Nanobody design against a Verrucomicrobiales acyl-CoA thioesterase

An aspartate at the end of the target's last helix was the landmark of this site, which also took in the N-terminal segment and a second helix. The target was an acyl-CoA thioesterase from Verrucomicrobiales, possibly one domain of it, and the binder was a 116-residue nanobody. All structures and binding outcomes here came from computation, not experiment.

Target sequence: MSTPAHQIKRRVEFYETDMAGIVHFTNFFRFMEACEHDFLRTLDHELHGVVEGLETGWPRVNATCDYRAPARFGDELTVSLFVEEVRNRSVRYRFDITKGDTLVAEGRLSVAHVAMTEDGIKAVPLPGELKEKLDDLK

Starting nanobody: QVQLVESGGGLVRTGGSLRLSCAASGSIIKGNIVKWYRQAPGLQREWIATIGRRGVVVYASSVEGRFTGSRENEETVYLYLNNLEPEDTAVYYCEVVDKDKDESYWGQGTQVTVSS

Co-folded model of the target and the binder:
Amino acid sequence: MSTPAHQIKRRVEFYETDMAGIVHFTNFFRFMEACEHDFLRTLDHELHGVVEGLETGWPRVNATCDYRAPARFGDELTVSLFVEEVRNRSVRYRFDITKGDTLVAEGRLSVAHVAMTEDGIKAVPLPGELKEKLDDLK
Amino acid sequence: QVQLVESGGGLVRTGGSLRLSCAASGSIIKGNIVKWYRQAPGLQREWIATIGRRGVVVYASSVEGRFTGSRENEETVYLYLNNLEPEDTAVYYCEVVDKDKDESYWGQGTQVTVSS
């Protein structure tokens, strides 16, 4: 809750800033997703899969970000990931994005595990091994 | 009052190995997430590993492949530091997060010094 399961650090690039000289608000979602993907990589989880012959995926069902302070070109940001909620077919991650001790942004990504069926996209249970690992880190 | 104690630090040469341990004076490690951090002089504290309640470990990229965390018994966790480099020189800390009490416990740290 107060401590992250995973963190990455990254330096703000010039192309990530807007006319005011601060990180464009949309880029924070990319920062959160990069941290999530690095986290899943460290858990040895493949993002693309097949379950019972059906291709699976991880669509986002909700994404939010609250902006608390500006970040500028050259700042080093720490993106911290928390496993906030693990359900049978979905996961919610919370993120803190900090510059030193300053909270720059706080966000959440909710994702569902789905299979591509002939009748459309259908929610399916999380892979068992992944669910166990996420529960262990929640 | 419960205290965490890190141990196992010391002076080693580049390429050497150490085993750090994190133990508590009370029963606060079993069932709780334990995290490892380090702090080099003049730098901010850096998260390096998270050890889940049942032993799943996640590593920072800076140490992945060289450091191994483990939960070998109910009241002690370890961090194995291998292939050490001078840049690994720091005070190493463990944190135990007690979600039931919404509290964090920290140790005083153990010094690791890697000489060239």

Residues are numbered sequentially along each chain, not by an antibody scheme. At the start, the nanobody's CDR2 backbone hydrogen bonded to that aspartate, Asp136, and its Arg54 added a salt bridge. Each mutant was compared with the parent sequence, meaning the best design up to that point. All changes were made in the nanobody.

1. The first mutant changed Thr50 to Tyr and Val58 to Tyr in CDR2, and Glu95 to Leu in CDR3. Thr50 had hydrogen bonded to the target's Ala5 backbone, Val58 had rested against its His6, Phe39 and Leu137, and Glu95 had touched its Thr3. The mutant ranked far lower, with no reliable binding pose. The aromatic rings may have crowded the interface, though no single change could be blamed.

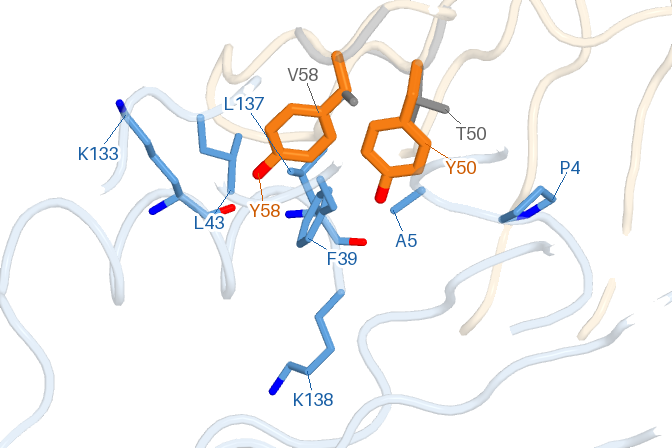
Val58 to Tyr and Thr50 to Tyr, overlaid on the parent pose near target Ala5, Phe39 and Leu137, with old side chains gray, new ones orange and target residues blue. Each close-up shows one of several predicted models, with close polar atoms joined by dashes; only those that persist from model to model count as bonds in the text.

2. Gly55 to Ala in CDR2 was paired with Ser104 to Asn in CDR3. The glycine backbone had hydrogen bonded to the target's Asp136, while the serine only grazed its Thr3. The modelled interface deteriorated, and the pose became uncertain. Glycine allows backbone angles that other residues resist, so alanine may have strained the loop, but its effect was not isolated.

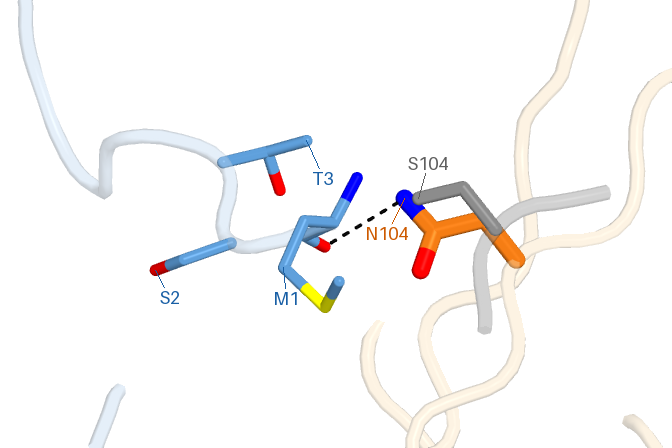
Ser104 to Asn, with target Met1, Ser2 and Thr3.

3. Ile33, a CDR1 residue lying against the target's Leu137, was changed to Thr. Predicted binding was far worse, and no dependable pose emerged. Threonine is shorter and more polar, and probably could not replace the hydrophobic contact with the leucine.

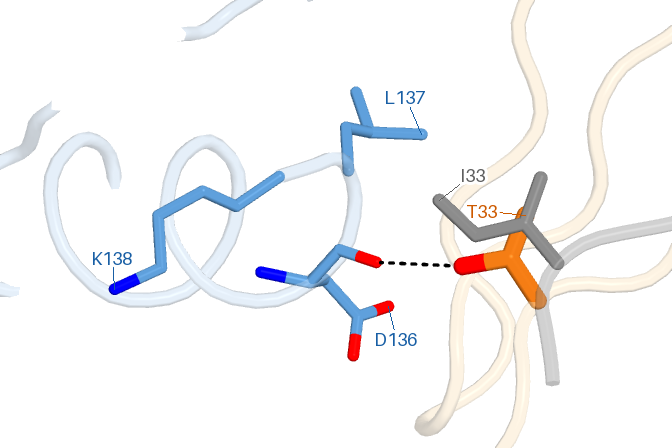
Ile33 to Thr, with target Asp136, Leu137 and Lys138.

4. Gly55 to Tyr and Val58 to Ala altered the residues that met the target at Asp136 and at His6, Phe39 and Leu137, respectively. This mutant ranked far lower and could not be placed with confidence. Loop strain at position 55, lost packing at position 58, or both could have been responsible.

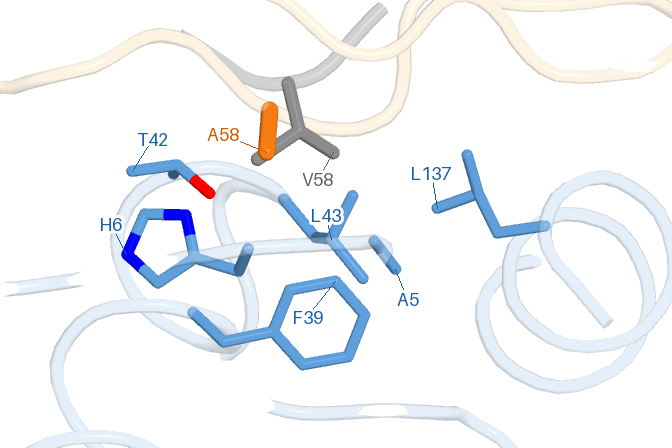
Val58 to Ala, overlaid on the parent pose near target His6, Phe39 and Leu137.

5. Arg53 to Lys in CDR2 accompanied Val58 to Thr. The arginine had hydrogen bonded to the target's Asp136 and the backbone of its Lys138, while the valine still lay against His6, Phe39 and Leu137. The modelled interface improved greatly, and both changes entered the parent sequence. Lys53 kept the arginine's bonds and also pressed against Asp136. Thr58 gained a hydrogen bond to the Ala5 backbone and nestled among the target's His6, Phe39, Thr42 and Leu43. Adding a hydroxyl while keeping valine's shape plausibly helped, although the credit belonged to the pair.

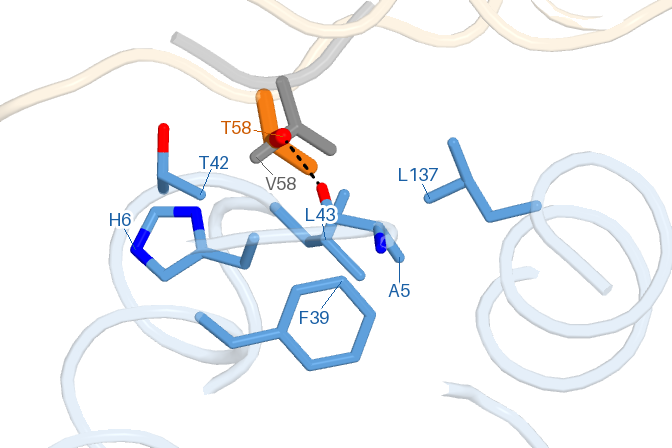
Val58 to Thr, with target Ala5, His6, Phe39, Thr42 and Leu43.

6. Val56 to Thr changed a CDR2 residue that lay against the target's Lys133, Asp136 and Leu137, with its backbone bonded to Asp136. The mutant was predicted to bind better and became the parent sequence. Threonine preserved those contacts and added a side-chain hydrogen bond to Asp136, the likely source of the gain.

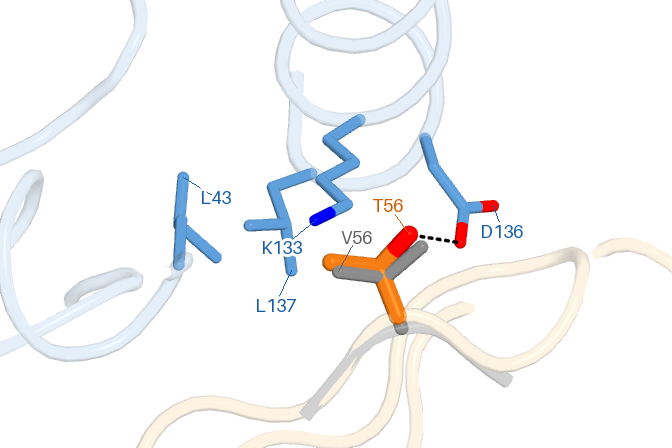
Val56 to Thr, with target Lys133, Asp136 and Leu137.

7. Ile33 to Val was combined with a return of Thr56 to Val. The isoleucine had covered the target's Leu137, and the threonine hydroxyl had bonded to its Asp136. The mutant ranked lower. Val33 lost the leucine contact and merely brushed the target's Asp136 and Lys138, while Val56 lacked the hydroxyl bond. The reversal alone might have explained the drop, so the cost of shortening residue 33 remained unclear.

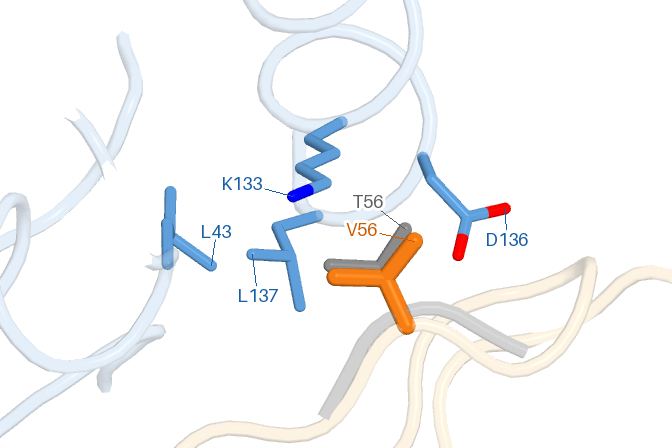
Thr56 to Val, with target Lys133, Asp136 and Leu137.

8. Thr50, which sat against the target's Ala5 and bonded to its backbone, was changed to Lys. The modelled interface deteriorated sharply, leaving no trustworthy pose. A long, charged side chain probably did not fit where a short hydroxyl had met the target's main chain.

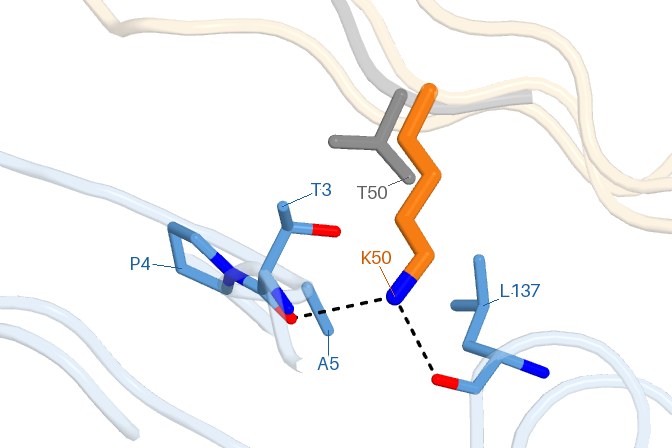
Thr50 to Lys, with target Thr3, Pro4, Ala5 and Leu137.

9. This mutant carried Thr50 to Phe, Lys53 to Asn and Ser104 to Asp. On the target, Thr50 had bonded to Ala5, Lys53 had bonded to Asp135, Asp136 and Lys138, and Ser104 had skimmed Met1. It was predicted to bind far worse, with its placement unresolved. Bulk at position 50 was again a suspect, but the other changes could also have contributed.

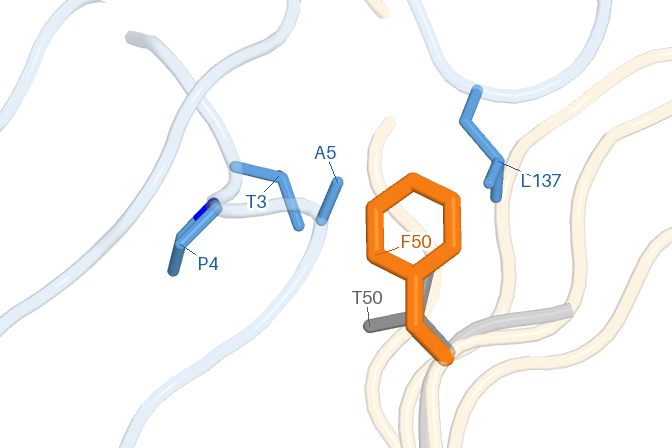
Thr50 to Phe, with target Thr3, Pro4, Ala5 and Leu137.

10. Thr58 to Phe replaced the residue that bonded to the target's Ala5 backbone and sat among its His6, Phe39, Thr42 and Leu43. The mutant ranked far below the parent sequence and had no reliable pose. Despite the hydrophobic neighbours, the space was probably too tight for a ring, which also offered no hydroxyl.

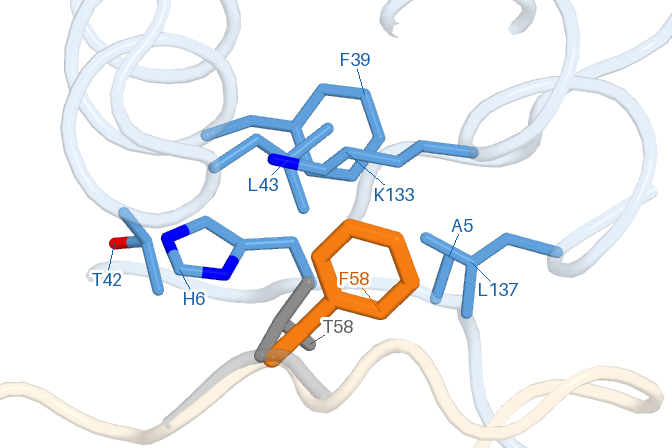
Thr58 to Phe, overlaid on the parent pose near target Ala5, His6, Phe39, Thr42 and Leu43.

11. CDR3 received Lys99 to Gln, Asp102 to Glu and Glu103 to Ala. Lys99 had grazed the target's Lys138, Asp102 had rested on its Met1, and Glu103 had made no lasting contact. The modelled interface improved, and all three were carried forward. Gln99 hydrogen bonded to the Met1 backbone, Glu102 stayed against Met1, and Ala103 touched it lightly, while the nanobody's Lys53 lost its packing against Asp136. The new bond, or removing a positive charge near Lys138, may have helped, but the changes were not separated.

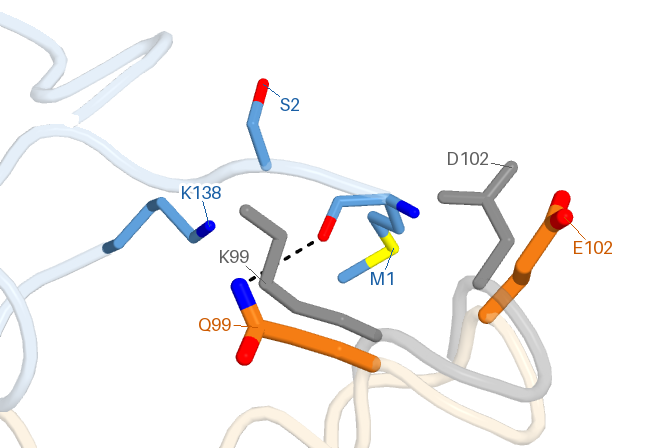
Lys99 to Gln and Asp102 to Glu, with target Met1, Ser2 and Lys138.

12. Ile33 to Asp, Thr56 to Glu and Thr58 to Asn were made together. Ile33 had lain against the target's Thr3 and Leu137, and the threonines had bonded to its Asp136 and Ala5, respectively. Predicted binding became far worse, and no pose was convincing. New negative charges near Asp136 and lost hydrophobic packing were both plausible causes.

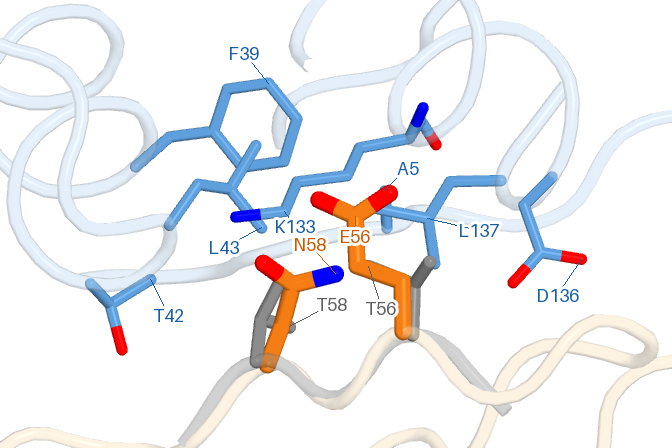
Thr58 to Asn and Thr56 to Glu, overlaid on the parent pose near target Ala5, Phe39, Asp136 and Leu137.

13. Tyr59 to His changed a CDR2 residue in only light contact with the target's His6 and Thr42. The ranking was essentially unchanged, so the parent sequence stayed. Histidine made the same faint contacts, suggesting a peripheral position. The nanobody's framework Glu64 lost a hydrogen bond to Thr42 without evident cost.

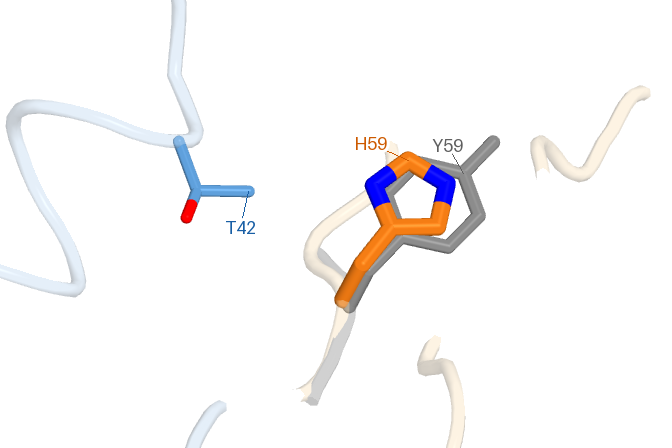
Tyr59 to His, with target Thr42.

14. Gly52, a CDR2 residue just touching the target's Asp136 and Leu137, was changed to Val. The modelled interface deteriorated severely, and the pose could not be trusted. Those faint contacts did not explain the loss, but a branched side chain may have collided with the helix end or distorted the loop.

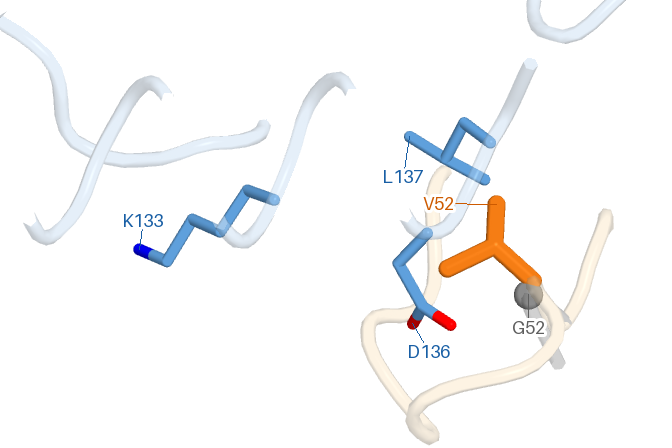
Gly52 to Val, overlaid on the parent pose near target Lys133, Asp136 and Leu137.

15. Thr56 to Asn and Thr58 to Gln put amides in place of the hydroxyls that bonded to the target's Asp136 and Ala5 backbone. The mutant ranked far lower, without a dependable pose. Amides can also donate hydrogen bonds, so threonine's compact, branched shape probably mattered at one or both positions.

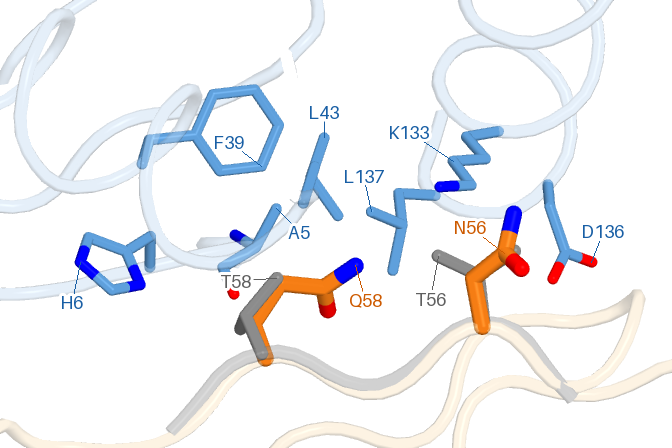
Thr58 to Gln and Thr56 to Asn, overlaid on the parent pose near target Ala5, Phe39, Asp136 and Leu137.

The best design was mutant 11, which combined Arg53 to Lys, Val56 to Thr, Val58 to Thr, Lys99 to Gln, Asp102 to Glu and Glu103 to Ala. It ranked far higher than the start, and its interface was modelled with confidence.

Final nanobody: QVQLVESGGGLVRTGGSLRLSCAASGSIIKGNIVKWYRQAPGLQREWIATIGKRGTVTYASSVEGRFTGSRENEETVYLYLNNLEPEDTAVYYCEVVDQDKEASYWGQGTQVTVSS

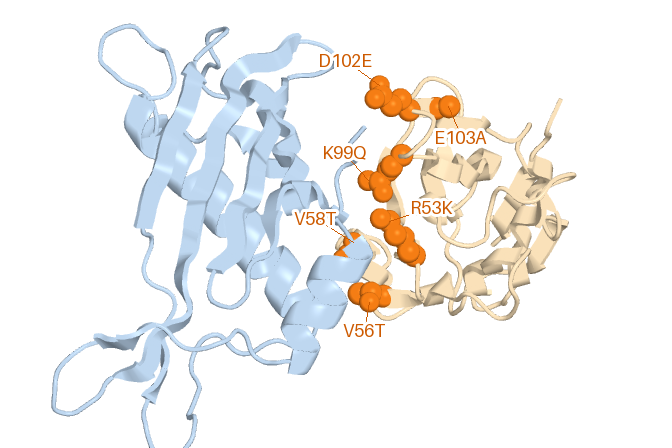
The final complex, with the target pale blue, the nanobody pale orange and side chains that differ from the start as orange spheres.

The predictions favored a binder that held the target's Asp136 through the backbone of CDR2 residues 53 to 56, supported by Arg54's salt bridge and Thr56's hydroxyl. They favored compact threonines at binder positions 50 and 58, bonded to the target's Ala5 backbone, and a hydrophobic isoleucine at 33 against its Leu137. Gly52 appeared best left alone, as did Gly55, on weaker evidence. Lys53 and the CDR3 residues near the target's Met1 were favored only in combination with other changes. The binder's Lys35, Trp47, Glu64 and Val97 contacted the target's Thr3, His6, Arg41 and Thr3, respectively, but were never varied. The main things to avoid, by these predictions, were long or aromatic side chains at 50 and 58, a polar residue at 33 and added bulk at 52.